A helical minibinder against a Dyadobacter SRPBCC domain-containing protein

The starting design was a 72-residue minibinder that laid its second and third helices against an SRPBCC domain-containing protein from Dyadobacter. All structures and binding effects described here were computed, and none was measured experimentally.

Target sequence: METKRIEEAILINAPAEKIWQVITEDKYNRDWLIEFGAGNIADTDWHEGSKALFMDESKSGMAGVIEESRPFEKITVAYTGIVTDGEEDYESEMAQQMNGYREVYILEEKGDAVRLSISCDMDKEYYDDMAAAWRKALEKMKELSENL

Starting binder: SSKEFARLAGVSWRLLPWVLAVYDSAERRRAERAASGDDDEEAEERDRAKVRQARRLLEKWERRARRALERQ

Predicted starting complex, target first:
Amino acid sequence: METKRIEEAILINAPAEKIWQVITEDKYNRDWLIEFGAGNIADTDWHEGSKALFMDESKSGMAGVIEESRPFEKITVAYTGIVTDGEEDYESEMAQQMNGYREVYILEEKGDAVRLSISCDMDKEYYDDMAAAWRKALEKMKELSENL
Amino acid sequence: SSKEFARLAGVSWRLLPWVLAVYDSAERRRAERAASGDDDEEAEERDRAKVRQARRLLEKWERRARRALERQ
């Protein structure tokens, strides 16, 4: 499977603490997760070592672990499987192929602003559409953060 | 349009491309093994399992999309 790494970033005029809230708190992250489908949620507490499920309305999506969580600086999600209709699958051959894929959020102070960067792996054929979705999500995260 | 399909099926745009990519790559490897006479039975079994699972999910999502269109 040929993959390409999505790398997108945006400059946000808000403190890192507010951006962190927008990423990790359900009432805010629902507003940018919709760029990946109606009713998309993050079912996790965002603490290092915790399970994370990123699901749509059908309770289908991606399953992983919060591999790293450095408050106000960095989050790494390591994918370990899938979830379909609420059923978590870590052992099937398809689920096992997810191992090694990561989604990384980085916050970097840039003077009075903060740069939020994301990187994640995506199949080459779907790269353009997914990168566009991430750019829209980042714009929404900027809007939310600057109006907190 | 796979984005329109995802919307109608109510499936995450994160998961759908992954399932499609897994399906396509497994089928390609199976075809390459068949064409070259490669008899790696373990690789073939792993790829067949991926194809079966991906097909079940895609067929389920296709039925959801079809029902959504009937309601419009």

Helix 2 made most of the contacts. At its beginning, the binder's W13 and R14 flanked target F36, with R14 reaching on to target Y79 and E103. Binder L15, W18, V19 and V22 covered a largely nonpolar surface that included target M62, I82, M94 and M98. Helix 3 ran past target E93 and M94 and brought the binder's K60 and R64 into salt bridges with target D85. Each candidate carried mutations in the binder and was compared with the reference, the best design up to that point.

The first candidate, R14V, lowered computed binding. The arginine had rested against target F36, hydrogen-bonded to Y79 and formed a salt bridge with E103. Valine kept F36 and touched target M62, but made neither polar interaction. The site seemed to suit a long side chain with a greasy stem and a charged tip.

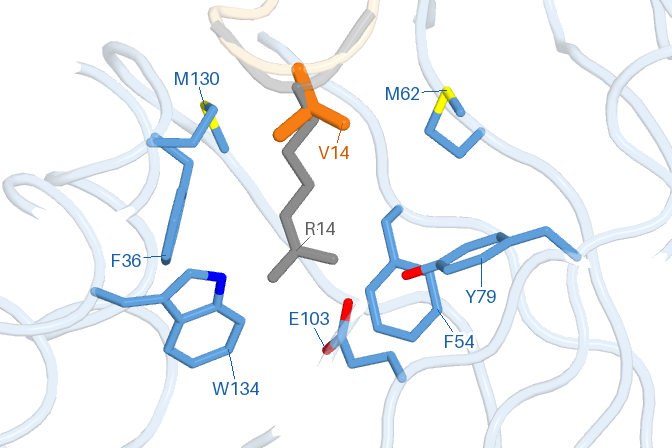
R14V among target F36, M62, Y79 and E103, with the old side chain in gray, the new one in orange and target residues in blue. Each close-up shows one of several predicted models, with close polar atoms joined by dashes; the discussion ignores those that don't recur across predictions.

With R14L+D24T+R46I, computed binding fell sharply. The complex could not be modelled reliably, so there were no new contacts to read. Threonine removed a negative charge near target E125, while the other mutations removed the arginines beside target E103 and E93. Losing R14 was a plausible contributor, though its share could not be separated.

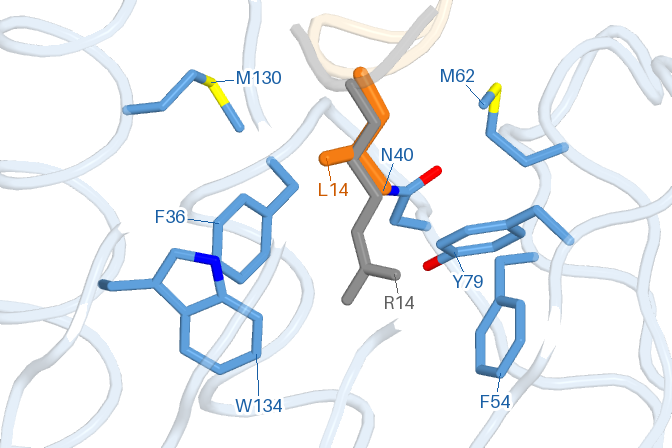
R14L near target F36, M62 and Y79.

K50M raised computed binding and became the reference. The lysine, on helix 3, had lain against target E93 and hydrogen-bonded to Q97. Methionine gave up that bond but touched both residues and target M94 as well. Nearby, binder V22 gained contact with target M1 and Q97. A flexible, uncharged side chain probably fitted the edge of this nonpolar patch better than a charged one.

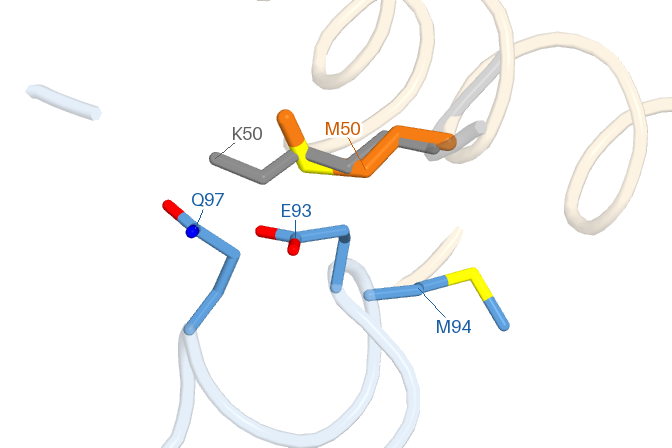
K50M beside target E93, M94 and Q97.

Computed binding went up with K3R+W18F+D24R, and all three were carried forward. Binder R3 hydrogen-bonded to the backbone of target E35, where the lysine had made no lasting contact. F18 kept the tryptophan's contacts with target M1, Q97 and M98, and exchanged Y101 for I82 and M94. Position 24, idle in the previous reference, now formed salt bridges with target D123 and E125 and a hydrogen bond to Y126. Each change was chemically reasonable, but the gain belonged to the set.

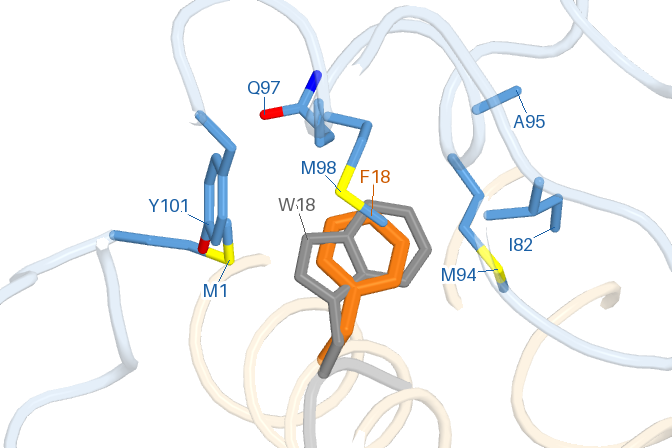
W18F with target M1, I82, M94, Q97, M98 and Y101.

R14A brought computed binding down. Alanine retained only the contact with target M62, giving up F36, Y79 and E103. Binder S12 also lost its hydrogen bond to target N40, and a new backbone bond from binder G10 to target S58 evidently did not compensate. As with valine, a short nonpolar side chain appeared unable to replace the arginine's reach and charge.

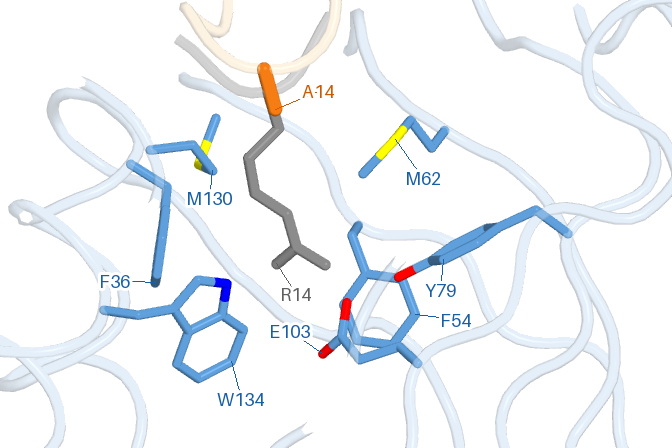
R14A near target F36, M62, Y79 and E103.

R3W+L15H+R24Y produced a large drop in computed binding. W3 only grazed target E35 and D129, without the arginine's hydrogen bond, and Y24 no longer engaged the target. H15 touched the same target residues as leucine, S60, G61 and I82, but placed a more polar group there. Binder S12 also lost its backbone bond to target D56, and L57 came away from target T84. Any of the mutations could have contributed.

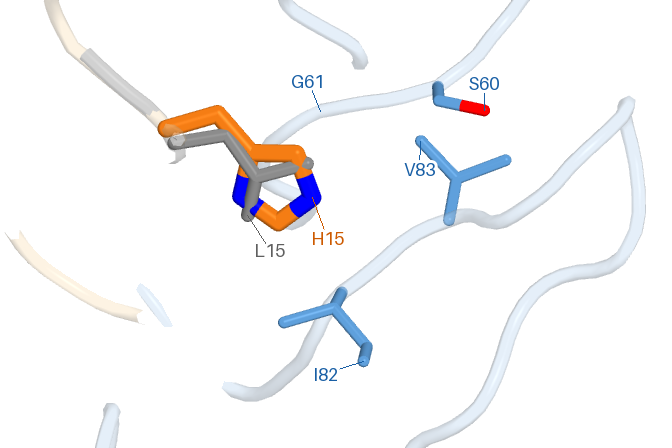
L15H beside target S60, G61, I82 and V83.

W13Q left computed binding about where it was, and the reference kept its tryptophan. Glutamine lost the ring's contacts with target Y126, D129 and M130, but still leaned on F36 and preserved the main-chain hydrogen bond with it. That bond needs no particular side chain, which may explain why so large a residue could be replaced.

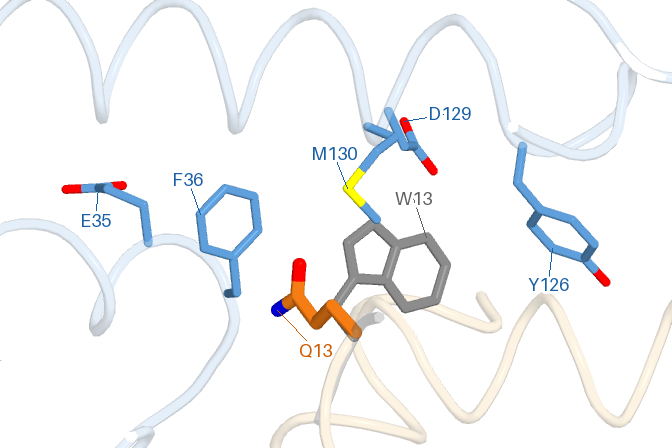
W13Q near target F36, Y126, D129 and M130.

For L15K+R46N, computed binding went down steeply. K15 stayed against target S60 and G61, traded I82 for M62, and hydrogen-bonded to T84 and the backbone of V83. N46 touched target E93 as the arginine had, though without a positive charge, and binder L57 lost target T84. The new hydrogen bonds may not have repaid the cost of taking lysine's charge out of water, but R46N could also have mattered.

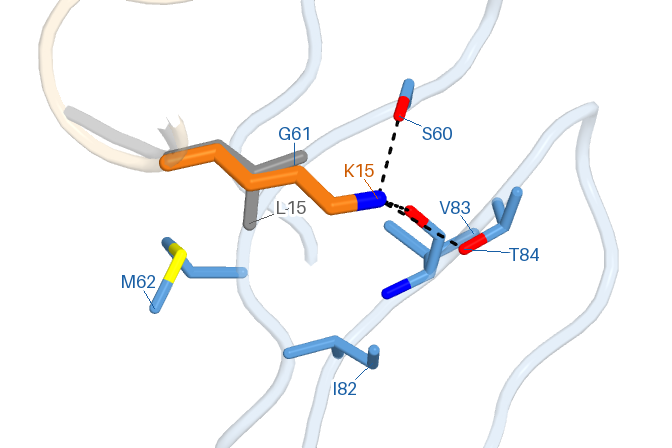
L15K with target S60, G61, M62, I82, V83 and T84.

R14V+A54L+L57H sent computed binding far down, and no dependable arrangement of the complex emerged. Besides repeating an unfavorable substitution at position 14, it enlarged an alanine that had just brushed target M94 and put a polar ring in place of the leucine against target T84 and M94. The helix 3 mutations may have added to the loss, but there were no contacts to show how.

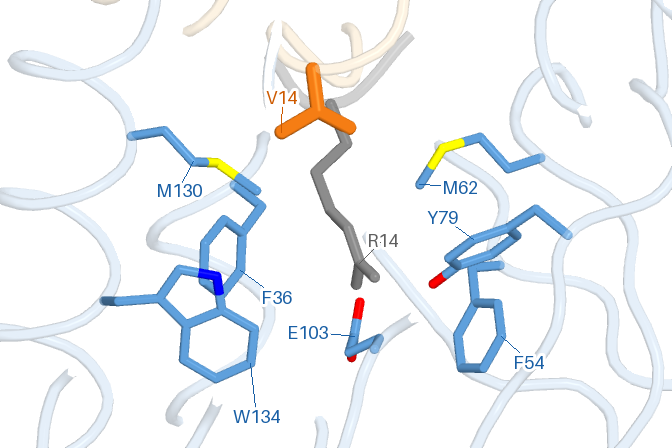
R14V among target F36, M62, Y79 and E103.

Computed binding was much lower with Q53E+A54D. Binder Q53 had hydrogen-bonded to target D89 and S92 and lain against M94, whereas neither new residue held any contact. Glutamate cannot normally donate a hydrogen bond as glutamine does, and both acids were probably repelled by target D89 and E93. The binder shifted, bringing helix 1 against target T84, D85 and M94, while its S12 lost the bonds to target N40 and D56.

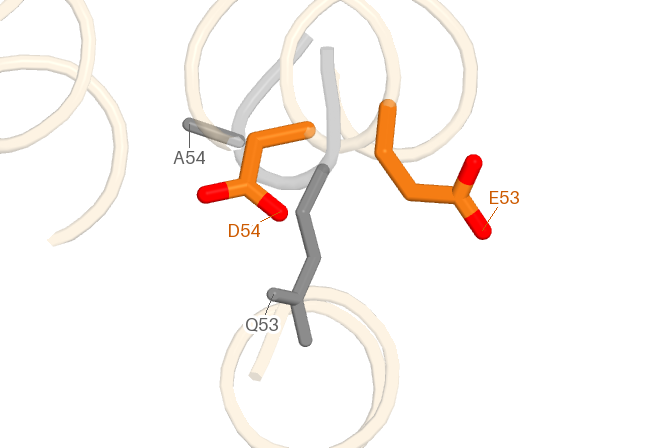
Q53E+A54D with the old binder laid onto the new pose, where no target residue is close enough to be drawn.

A49I+Q53E+A54E also cut computed binding heavily, leaving the binder's placement uncertain. Isoleucine added bulk where alanine had only skimmed target E93, and positions 53 and 54 again carried acids. The result was consistent with repulsion from this acidic stretch of the target, although no mutation was isolated.

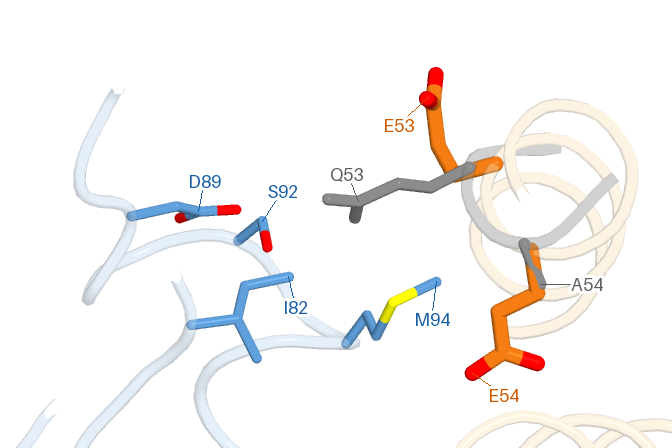
Q53E+A54E laid onto the earlier design's pose, near target I82, D89, S92 and M94.

R24D made no appreciable difference to computed binding, and the arginine stayed. Aspartate lost the salt bridges with target D123 and E125 and the hydrogen bond to Y126, and sat near the like charge of E125. Such interactions may be worth little when water competes for them. This suggested that the earlier gain from K3R+W18F+D24R owed more to the other two mutations.

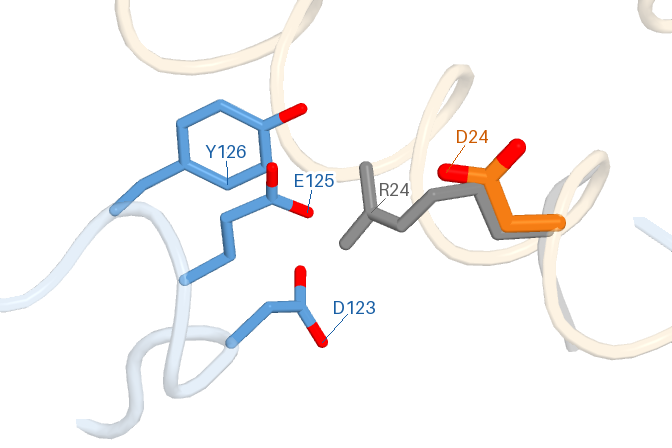
R24D beside target D123, E125 and Y126.

Computed binding declined with R24E+M50L. Glutamate, like aspartate, exchanged the arginine's interactions for a like charge near target E125. L50 kept methionine's neighbors, target E93, M94 and Q97, while binder F18 lost target M1 and W13 lost target Y126. Since an acid had been tolerated at position 24, the branched leucine was the likelier cause, though it was not tested alone.

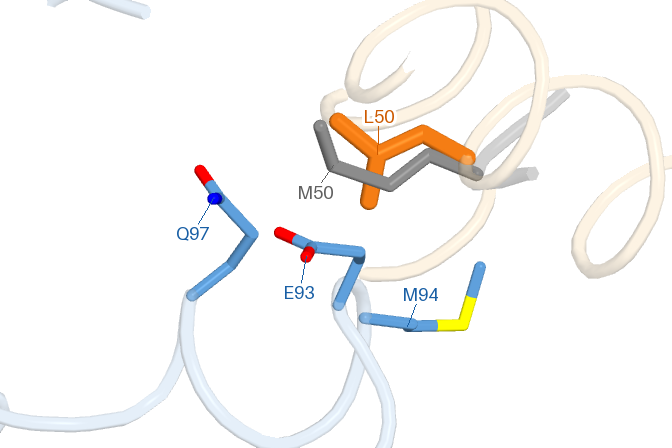
M50L beside target E93, M94 and Q97.

M50F on its own reduced computed binding greatly. Phenylalanine touched the same target residues, E93, M94 and Q97, and binder R64 even gained a hydrogen bond to target S58, so the contacts did not explain the loss. Perhaps a rigid ring could not follow the surface as slender methionine did. Being hydrophobic was not enough here.

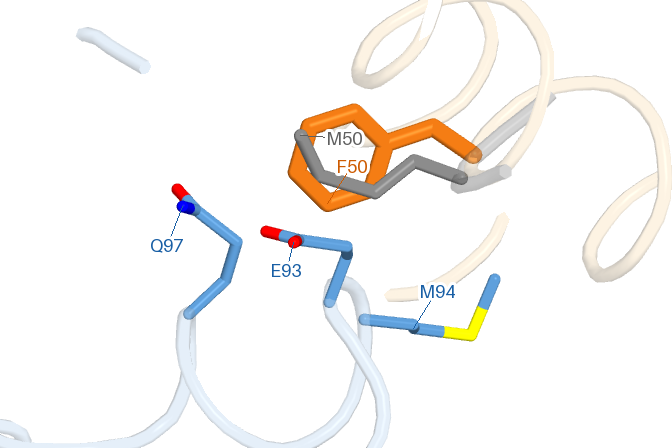
M50F against target E93, M94 and Q97.

With R3G+F18L, computed binding dropped a long way. Glycine lost the hydrogen bond to the backbone of target E35 and may have loosened helix 1. L18 reached only target M62 and M98, where phenylalanine had spanned M1, I82, M94, Q97 and M98. Binder R14 also lost its bond to target Y79. Leucine probably underfilled the site, although the two effects were confounded.

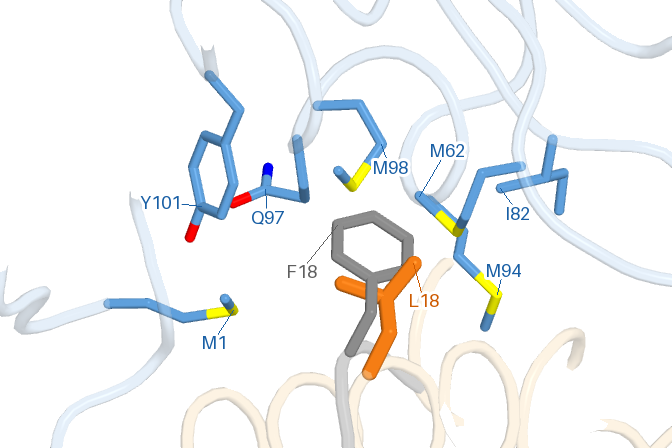
F18L among target M1, M62, I82, M94, Q97 and M98.

A21K+L57A took computed binding far below the reference. K21 kept alanine's contacts with target M1 and D123 and added a hydrogen bond to Y101, but binder F18 and V22 both came away from target M1, as though the lysine had crowded it. On helix 3, A57 was too short to reach target T84 and M94. Either loss of packing could have outweighed the new bond.

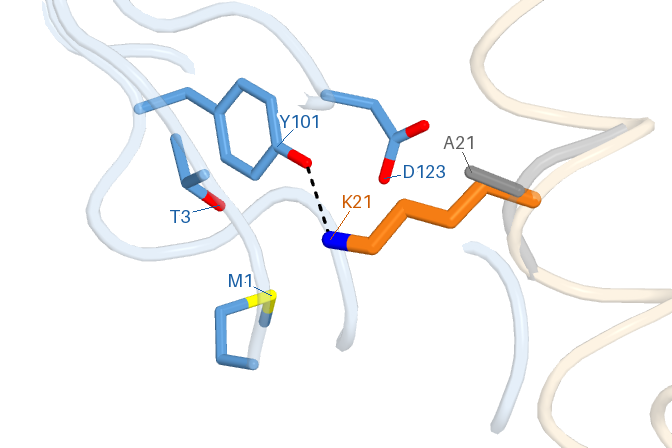
A21K near target M1, Y101 and D123.

L15F+P17L increased computed binding and became the reference. F15 kept target S60, G61 and I82 and extended to T84, while L17 added target M122 to the proline's contact with Y126. Binder R14 gained a main-chain hydrogen bond with target F36 but lost its bond to Y79, and W13 moved from target Y126 to A133. Larger nonpolar side chains probably filled both sites better, and removing proline may have helped helix 2, but neither mutation was tried separately.

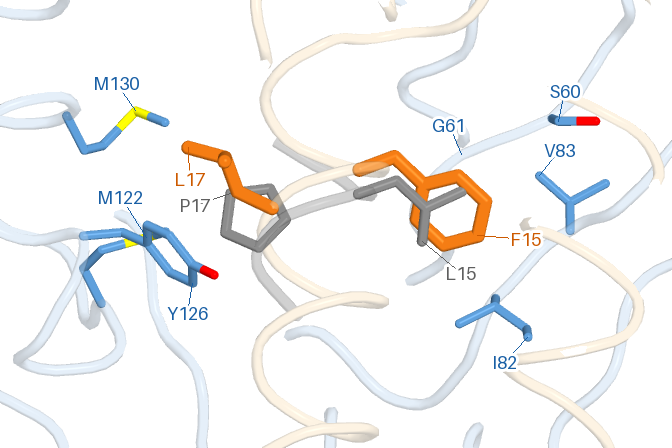
L15F+P17L with target S60, G61, I82, M122 and Y126.

That design was the best overall. It carried K3R+L15F+P17L+W18F+D24R+K50M, its interface was confidently modelled, and its computed binding was far above that of the start.

Final binder: SSREFARLAGVSWRFLLFVLAVYRSAERRRAERAASGDDDEEAEERDRAMVRQARRLLEKWERRARRALERQ

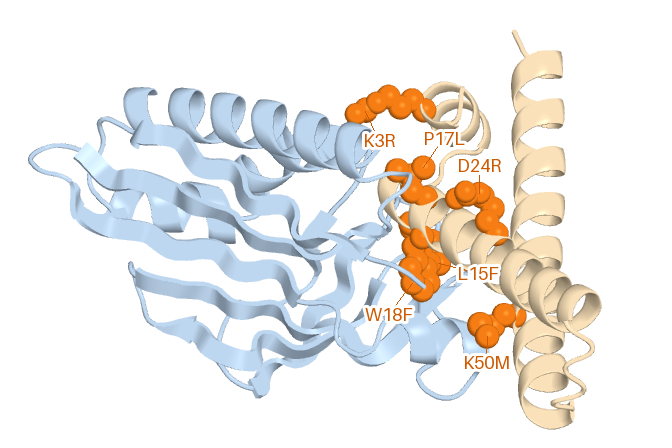
The final complex, with the target in pale blue, the binder in pale orange and side chains that differ from the start as orange spheres.

For this target, the predictions favored a nonpolar face on helix 2, anchored by binder R14 lying against target F36 and pairing with E103. Main-chain bonds to target F36 and the bonds from binder S12 to target N40 and D56 accompanied that anchor. The clearest single-mutation evidence supported arginine at binder position 14 and methionine at 50. Combined mutations supported phenylalanine at 15 and 18, leucine at 17 and arginine at 3, and pointed to keeping a small residue at 21, glutamine at 53 and leucine at 57. Positions 13 and 24 were more forgiving than their contacts suggested.

The predictions argued against short nonpolar side chains at binder position 14 and phenylalanine at 50 and, less directly, against polar or charged residues at 15 and acids at 53 and 54. An added hydrogen bond did not by itself signal better computed binding, and close, well-shaped nonpolar packing around the arginine anchor appeared to count for more.